Researcher: The target is a metal-sulfur cluster biosynthetic enzyme from Pseudonocardiaceae: MELTERVREALNTIIDPCSVVAGAPVGLVDLGLVRQLTVTPAPDGAAVLVRIGVTEPACLMGASFVVRAKEVLDAIPEISTVDVGLDHAADWTPDDIAPAYQLRLAEVRSTRGPTTDRKT

The starting nanobody, numbered sequentially along its chain, is: QVQLQESGGGLVQAGGSLRLSCAASGTIDNIVESGWYRQAPGKEREFVAAIDVLGIPTYADSVKGRFTISRDNAKNTVYLQMNSLKPEDTAVYYCAVARHNGYGLRSTQYWGQGTQVTVSS

Co-folded model of the target and the binder:
């Protein structure tokens, strides 16, 4: 697996707390909150730059996402430097959410309880 | 409408400890994250610690190992235990919560009035 894909998978393990309350947990990548991701080869390992968006201006959860993203990326031995910050463009919209997750959220909202009798 | 009341700030000598409390009231269902920020004079507000709905704590590097965030759901109160305090911890400390605001994945943020922590050398 290429390093960029491993970085995206690691970032996607950071679960949005609002999605937990909504009943359909989702990671930062599938939520569309990874706004910039650059992986640059270097002699001593790769340099990774990540910019994380927020769903609302001045979002409290943005700071915790940045800290958690740095922690998960620091655990990847092929990475020598990690630069994680907020994306201040404030241009995230619900259309940035992965289509498969939008369908899952709609299913949960439509009356899904803890049972899975509407799924195989 | 969430109201936040901070307490526990004050003056302490370097190496000492303080415990901050943040009591939440009002419409307090669906709080997804609670935490602490601080702002020293002439500096930007900075993240200190947070605890999310799953109980996962997150700490800024500058406080990790010295500060502990915890939550008492019965009292709707979040605590910040601050040990081994340093003069650079001097700041106004703000409690903040994020509350899920209905369908979708958005939240509304609420902030307390702030409590002063002063650490003398």
């Amino acid at each position: 697996m290429e390093l960029t894909e491993r970085v995206r998978e690691a970032l996607n393990t950071i679960i949005d707390p609002c999605s937990v309350v909504a009943g359909a947990p989702v990671g930062l990548v599938d939520l569309g909150l990874v706004r910039q991701l650059t992986v640059t080869p270097a002699p001593d390992g790769a340099a990774v730059l990540v910019r994380i968006g927020v769903t609302e201006p001045a979002c409290l959860m943005g700071a915790s996402f940045v800290v958690r993203a740095k922690e998960v990326l620091d655990a990847i031995p092929e990475i020598s430097t990690v630069d994680v910050g907020l994306d201040h463009a404030a241009d995230w919209t619900p259309d940035d959410i992965a289509p498969a997750y939008q369908l899952r959220l709609a299913e949960v909202r439509s009356t899904r309880g803890p049972t899975t009798d509407r799924k195989t | 409408q969430v109201q936040l009341q901070e307490s526990g700030g004050g003056l302490v000598q370097a190496g000492g400890s303080l415990r901050l409390s943040c009591a939440a009231s009002g419409t307090i269902d669906n709080i997804v994250e609670s935490g602490w920020y601080r702002q020293a004079p002439g500096k930007e507000r900075e993240f200190v610690a947070a605890i999310d709905v799953l109980g996962i704590p997150t700490y800024a590097d500058s406080v990790k190992g010295r500060f502990t965030i915890s939550r008492d759901n019965a009292k709707n109160t979040v605590y910040l235990q601050m040990n081994s305090l340093k003069p650079e911890d001097t700041a106004v400390y703000y409690c903040a919560v994020a509350r899920h605001n209905g369908y979708g994945l958005r939240s509304t943020q609420y902030w307390g009035q702030g409590t002063q922590v002063t650490v003398s050398s």

Modeller: All structures and binding effects here come from computer prediction, not from experiments.

Researcher: What do p.Val32Arg in CDR1, p.Thr58Tyr in CDR2 and p.Tyr103Phe in CDR3 do to the starting nanobody?

Modeller: They are predicted to impair binding severely. Val32 lies against the target's Pro17, Cys18, Val21 and Met61; arginine keeps only Cys18 and pairs with Asp16. Tyr58 hydrogen-bonds to target Arg68 but loses Val67, while Phe103 gains target Ala22. The nanobody shifts, and its Asp52 loses a salt bridge to Arg68. The new polar contacts apparently cannot repay the disrupted fit.

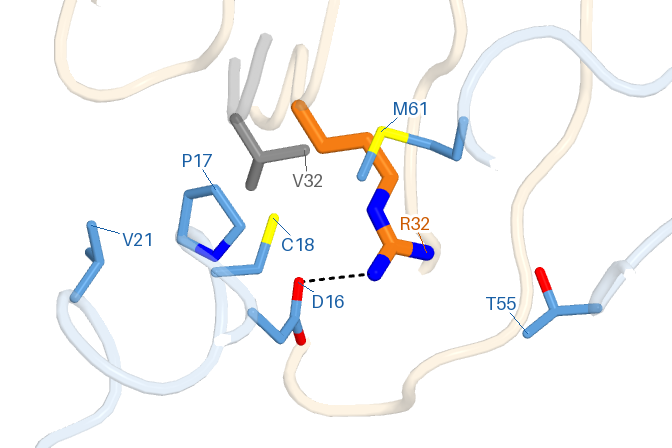
The swap p.Val32Arg near target Asp16, Pro17, Cys18 and Met61, with the old side chain gray, the new one orange and target residues blue. The close-ups each come from a single predicted structure, whose polar contacts are dashed; the text follows the consensus of the predictions, so the two can differ.

Researcher: How about p.Val32Ile with p.Val53Trp and p.Tyr59Gly in CDR2 and p.Gly104Glu in CDR3?

Modeller: This design is also predicted to impair binding greatly. Ile32 retains only the target's Pro17, and Trp53 loses Val21. Binder positions 59 and 104 hardly reach the target before or after. Larger side chains may fit this nonpolar patch poorly, though no swap is isolated.

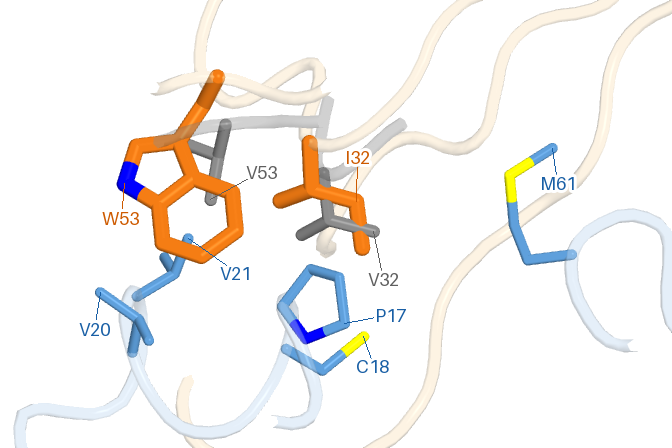
The swaps p.Val32Ile and p.Val53Trp beside target Pro17, Cys18, Val20 and Val21.

Researcher: And p.Leu54Ile alone, in CDR2?

Modeller: Predicted binding is essentially unchanged. Leucine touches the target's Val20, and isoleucine adds Ile15. The two are similar in size and greasiness, which probably makes them interchangeable here. The starting nanobody remains the best design so far.

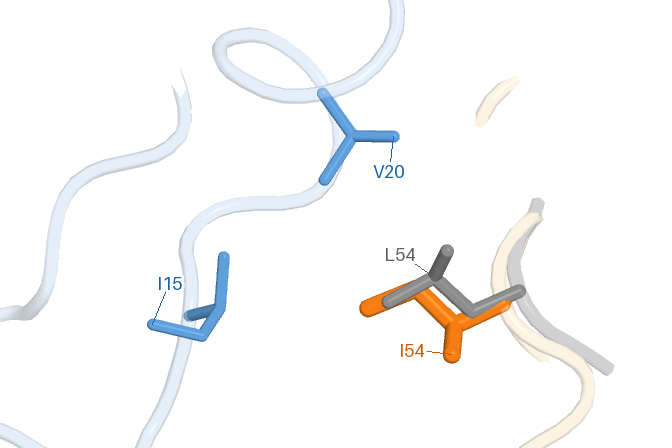
The swap p.Leu54Ile beside target Ile15 and Val20.

Researcher: What about p.Leu54Phe and p.Tyr59Trp, plus p.Tyr103Asn and p.Ser107Gly in CDR3?

Modeller: The combination is predicted to impair binding. Phe54 still meets the target's Val20, and the other swapped positions remain peripheral. Elsewhere, the binder's framework Tyr37 loses its hydrogen bond to the backbone of target Leu60, and Val32 loses target Met61. These indirect losses may matter more than the local changes.

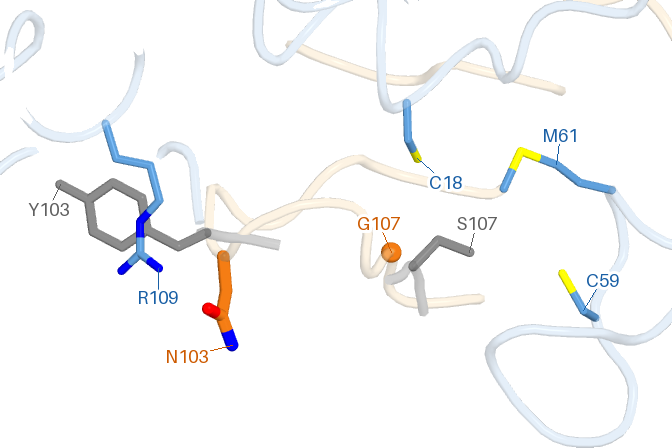
The swaps p.Ser107Gly and p.Tyr103Asn with target Cys18, Cys59, Met61 and Arg109.

Researcher: What does p.Gly104Tyr do by itself?

Modeller: It is predicted to improve binding. Glycine, with no side chain, only grazes the target, whereas the tyrosine ring rests against target Pro94. That added surface may help in this setting. This becomes the best design so far.

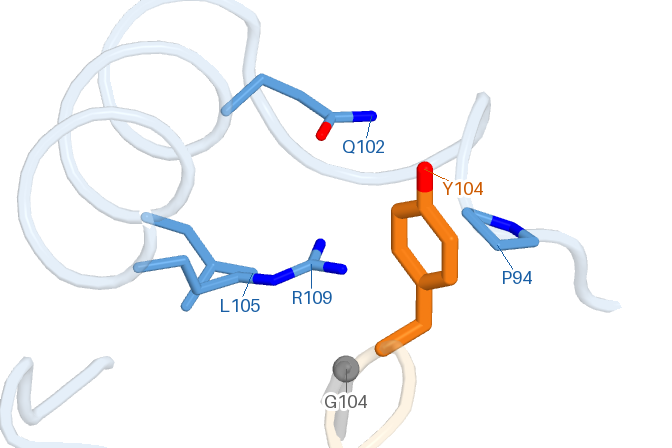
The swap p.Gly104Tyr near target Pro94, Gln102, Leu105 and Arg109.

Researcher: Suppose we add p.Glu33Phe in CDR1, p.Val53Ile in CDR2, and p.Ala98Leu and p.Arg106Gly in CDR3.

Modeller: Together they are predicted to improve binding, and all are carried forward. Glu33 touches the target's Met61 and hydrogen-bonds to Ser64; phenylalanine gives up that bond but covers Leu60, Met61 and Ser64. Leu98 also reaches Leu60 and Met61, where alanine scarcely makes contact. Ile53 keeps target Pro17 and Val20. Gly106 surrenders arginine's contacts with target Trp92 and the Thr55 backbone, and Tyr104 leaves Pro94. Fuller burial of greasy Leu60 and Met61 plausibly outweighs these losses, but the credit belongs to the group.

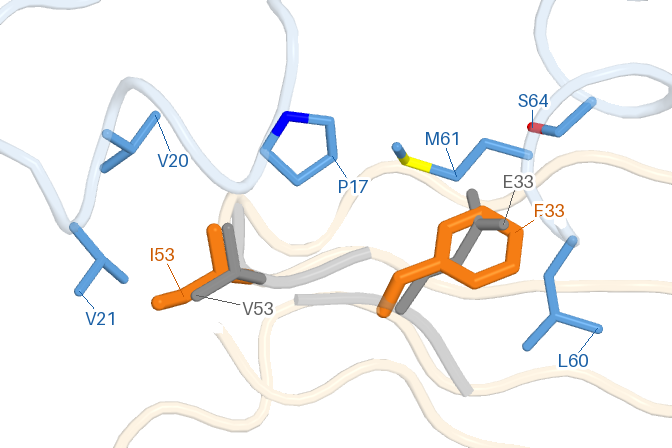
The swaps p.Glu33Phe and p.Val53Ile with target Pro17, Val20, Leu60, Met61 and Ser64.

Researcher: How do p.Asp52Ile and p.Leu54Gln in CDR2 fare with p.Leu105Phe in CDR3?

Modeller: That set is predicted to impair binding. Ile52 keeps the target's Pro17 but cannot form aspartate's salt bridge with Arg68. Gln54 hydrogen-bonds to the backbone of target Ile15, and Phe105 moves from target Cys18 and Ser19 to Leu31, Thr55 and Ile97. Losing the charge pair, or putting a polar group beside nonpolar residues, could be responsible.

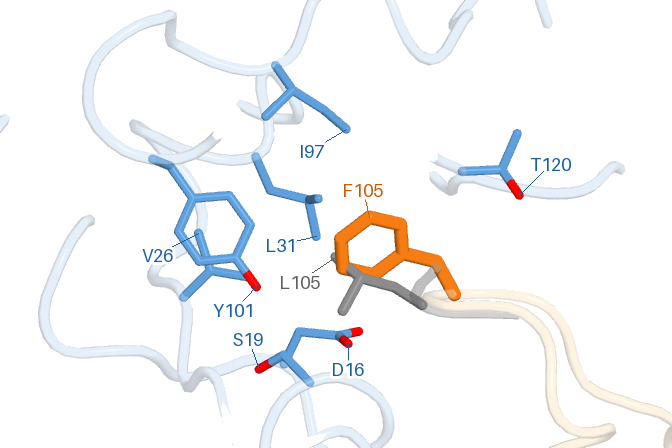
The swap p.Leu105Phe among target Ser19, Leu31, Ile97 and Tyr101.

Researcher: And p.Leu54Glu alone?

Modeller: It is predicted to impair binding relative to the best design so far. Leucine here covers the target's Ile15 and Val20, while glutamate only brushes Val20. Since isoleucine is tolerated, this spot seems to prefer an aliphatic side chain to a charge that is costly to bury.

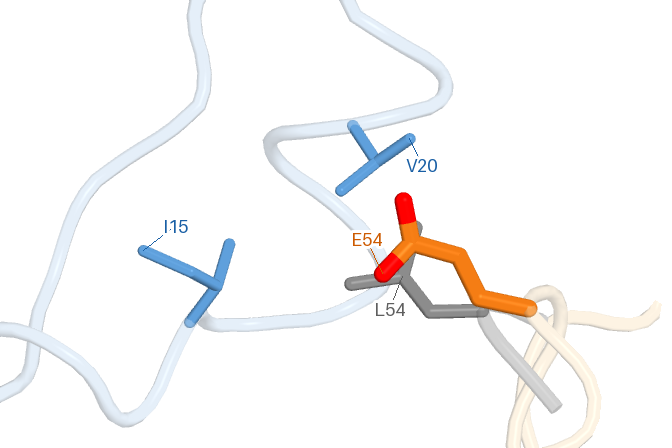
The swap p.Leu54Glu beside target Ile15 and Val20.

Researcher: What happens with p.Thr58Leu, plus p.Ala96Glu and p.His100Asn in CDR3?

Modeller: The design is predicted to impair binding sharply. Leu58 loses threonine's hydrogen bond to the target's Ser64 and its contact with Arg68. Ala96 sits against target Leu60, which glutamate hardly touches, and Asn100 keeps target Cys18 but loses Val21. The nanobody shifts, and its Tyr37 and Leu98 lose their hold on Leu60. A charge beside that leucine is one plausible cause.

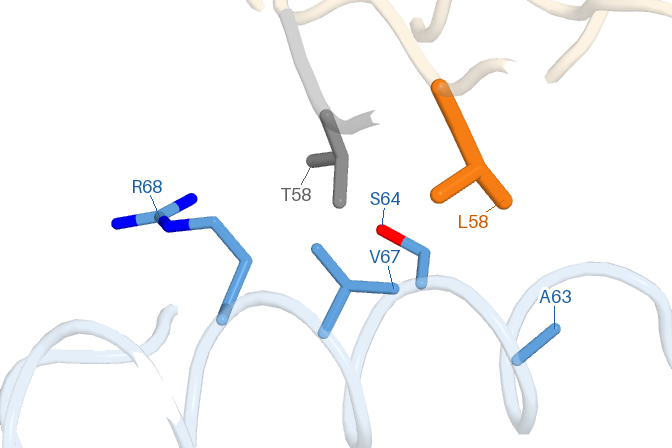
The swap p.Thr58Leu beside target Ala63, Ser64, Val67 and Arg68.

Researcher: What does p.Ser107Gly do on its own?

Modeller: It leaves predicted binding about the same and is not kept. Both residues merely skim the target near Glu56. The binder's Gln109 gains a hydrogen bond to the backbone of target Ala58 while Leu98 loses target Leu60, perhaps an even trade.

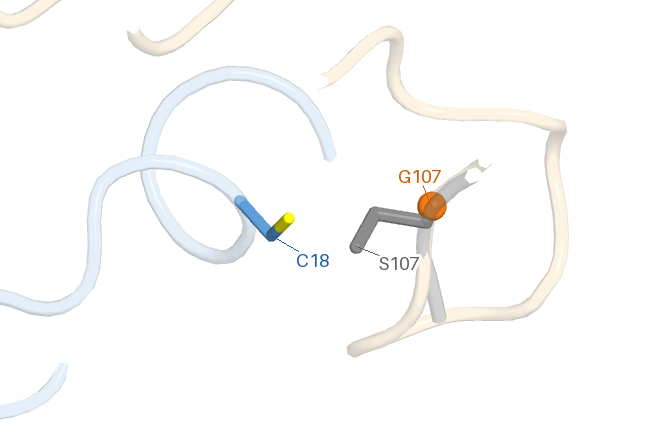
The swap p.Ser107Gly near target Cys18.

Researcher: How about p.Val32Glu, p.Asp52Tyr, p.Ile56Glu in CDR2, and p.Tyr103Trp?

Modeller: These are predicted to impair binding drastically. No reliable arrangement of the complex emerges, so the new contacts are unknown. The swaps replace Val32 on the target's Pro17, Cys18 and Val21, along with Asp52 and Ile56 against Arg68; Tyr103 has no steady contact to lose. Charge on the nonpolar patch may contribute.

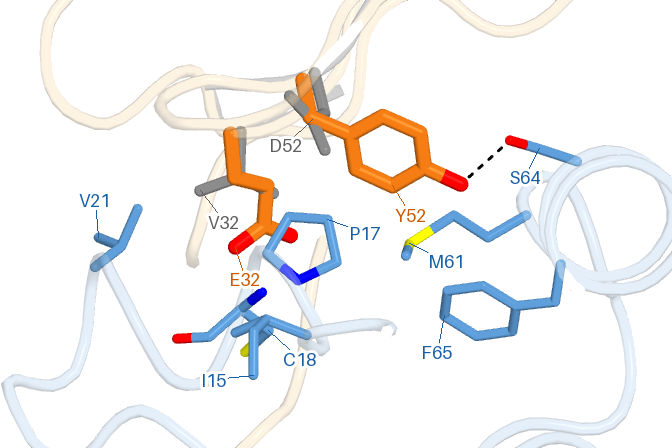
The swaps p.Val32Glu and p.Asp52Tyr with target Pro17, Cys18, Val21 and Met61.

Researcher: And the binder swap p.Leu105Ile?

Modeller: Little changes in predicted binding, so leucine stays. It touches the target's Cys18 and Ser19, while isoleucine exchanges Cys18 for Leu31, Thr55 and Trp92. Either aliphatic shape seems acceptable, and extra contacts need not bring a gain.

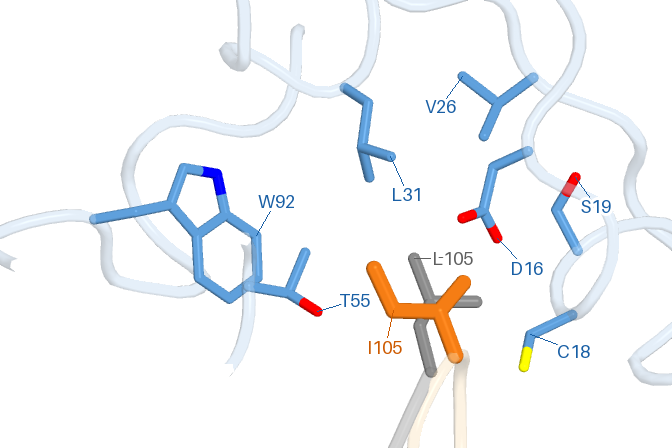
The swap p.Leu105Ile among target Cys18, Ser19, Leu31, Thr55 and Trp92.

Researcher: What about p.Tyr104Phe?

Modeller: Binding is predicted to hold steady, and tyrosine stays. In the best design so far it touches the target's Leu105; phenylalanine also reaches Ala22, Leu31 and Tyr101. The hydroxyl appears dispensable.

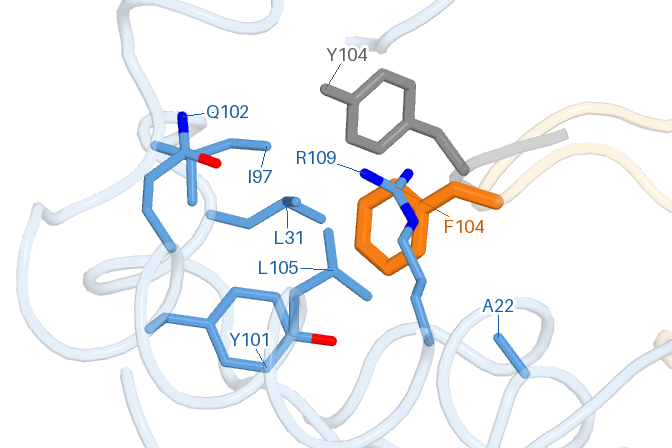
The swap p.Tyr104Phe among target Ala22, Leu31, Tyr101 and Leu105.

Researcher: And reverting with p.Tyr104Gly?

Modeller: That too has no clear effect on predicted binding and is not adopted. Glycine loses the target's Leu105 and only grazes Ala22 and Arg109. The ring's earlier benefit seems to depend on context, possibly because its contact with target Pro94 is already gone.

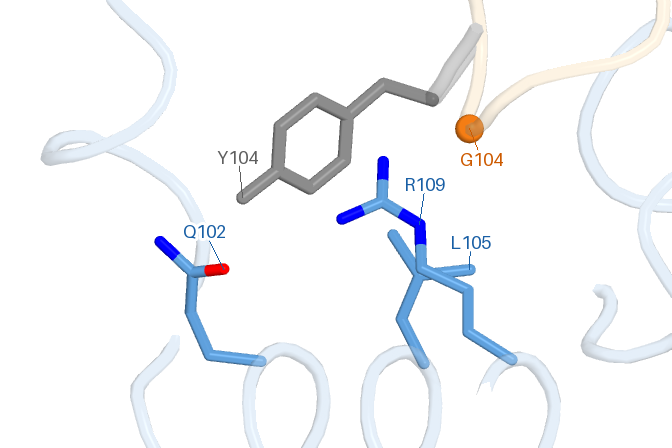
The swap p.Tyr104Gly near target Gln102, Leu105 and Arg109.

Researcher: What comes of p.Asp52Thr with p.Val97Phe, p.Leu98Val and p.His100Met in CDR3?

Modeller: They are predicted to impair binding. Thr52 loses the salt bridge to the target's Arg68, and the binder's Thr58 loses its hydrogen bond to target Ser64. Val98 keeps target Leu60 and Met61, Met100 adds Ala22 to Cys18 and Val21, and Phe97 makes no steady contact. The lost polar links may explain it, although new hydrogen bonds form elsewhere.

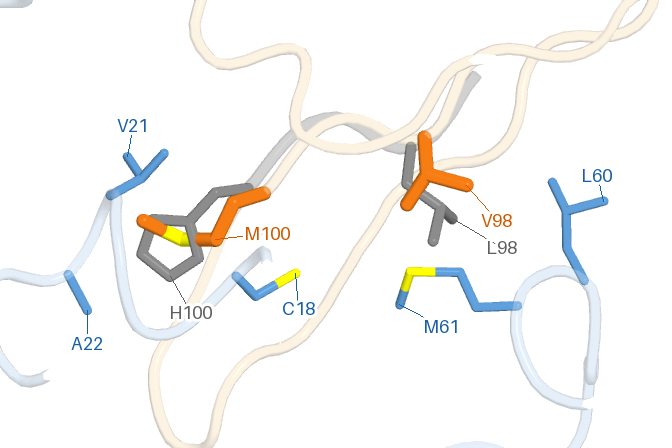
The swaps p.His100Met and p.Leu98Val with target Cys18, Val21, Ala22, Leu60 and Met61.

Researcher: And p.Pro57Arg in CDR2 with p.His100Ser and p.Ser107Gly?

Modeller: This design is predicted to improve binding, so all three swaps are kept. Binder position 57 has no steady target contact with either residue, Ser100 retains histidine's contacts with target Cys18 and Val21, and Gly107 stays marginal. Nearby, Leu98 trades target Leu60 for Cys18, and Tyr104 gains target Leu31. The contacts do not clearly explain the gain; smaller residues may let CDR3 settle differently, though p.Ser107Gly alone is neutral.

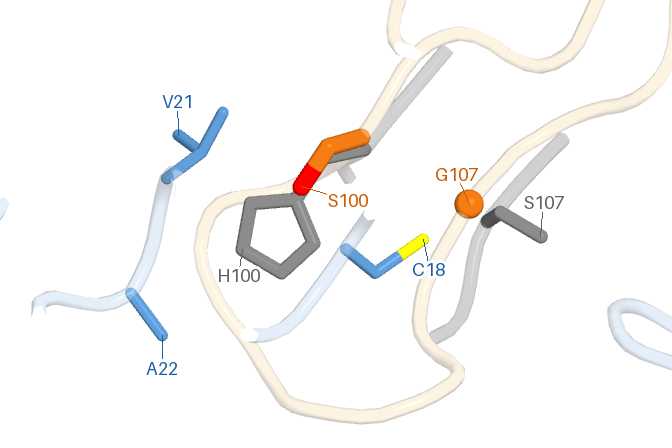
The swaps p.His100Ser and p.Ser107Gly near target Cys18, Val21 and Ala22.

Researcher: Which design is best overall?

Modeller: That one, which is predicted to improve binding greatly over the start, with a confidently modelled interface. It carries p.Glu33Phe, p.Val53Ile, p.Pro57Arg, p.Ala98Leu, p.His100Ser, p.Gly104Tyr, p.Arg106Gly and p.Ser107Gly.

Its sequence is: QVQLQESGGGLVQAGGSLRLSCAASGTIDNIVFSGWYRQAPGKEREFVAAIDILGIRTYADSVKGRFTISRDNAKNTVYLQMNSLKPEDTAVYYCAVLRSNGYYLGGTQYWGQGTQVTVSS

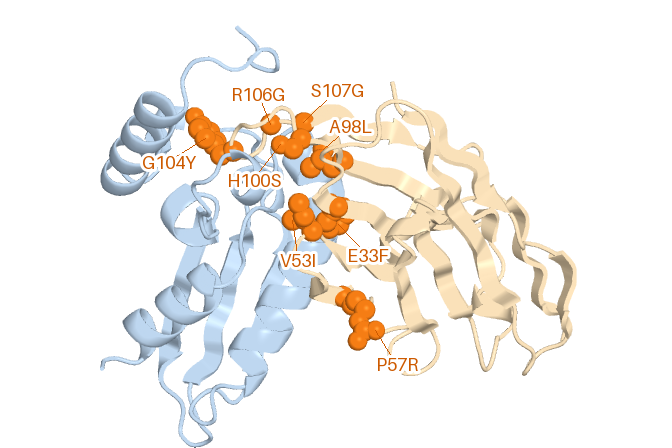
The whole final complex, with the target pale blue, the binder pale orange and side chains that differ from the start as orange spheres.

Researcher: What does this target want from a binder?

Modeller: The predictions favor nonpolar cover over two patches. The target's Ile15, Pro17, Cys18, Val20 and Val21 take compact aliphatic side chains from the binder: Val32, Ile53, and leucine or isoleucine at 54. The target's Leu60 and Met61 take the binder's aromatic Phe33 and Trp111, small Ala96 and aliphatic Leu98, with Tyr37 hydrogen-bonding to the Leu60 backbone.

Along the target helix from Ala63 to Glu71, the binder's Phe47 supplies a ring, Thr58 a hydrogen bond to Ser64, and Lys64 a salt bridge to Glu71. Every design replacing the binder's Asp52 fares worse, but always with other swaps, and its salt bridge is absent from the final model. In CDR3, small Ser100 is accommodated, position 105 accepts leucine or isoleucine, and a ring at 104 helps only in some settings.

The predictions argue against charge on the nonpolar patches, most clearly glutamate at binder position 54. Charges at 32 or 96 and larger side chains at 32 or 58 are also suspect, though that evidence comes only from combined swaps.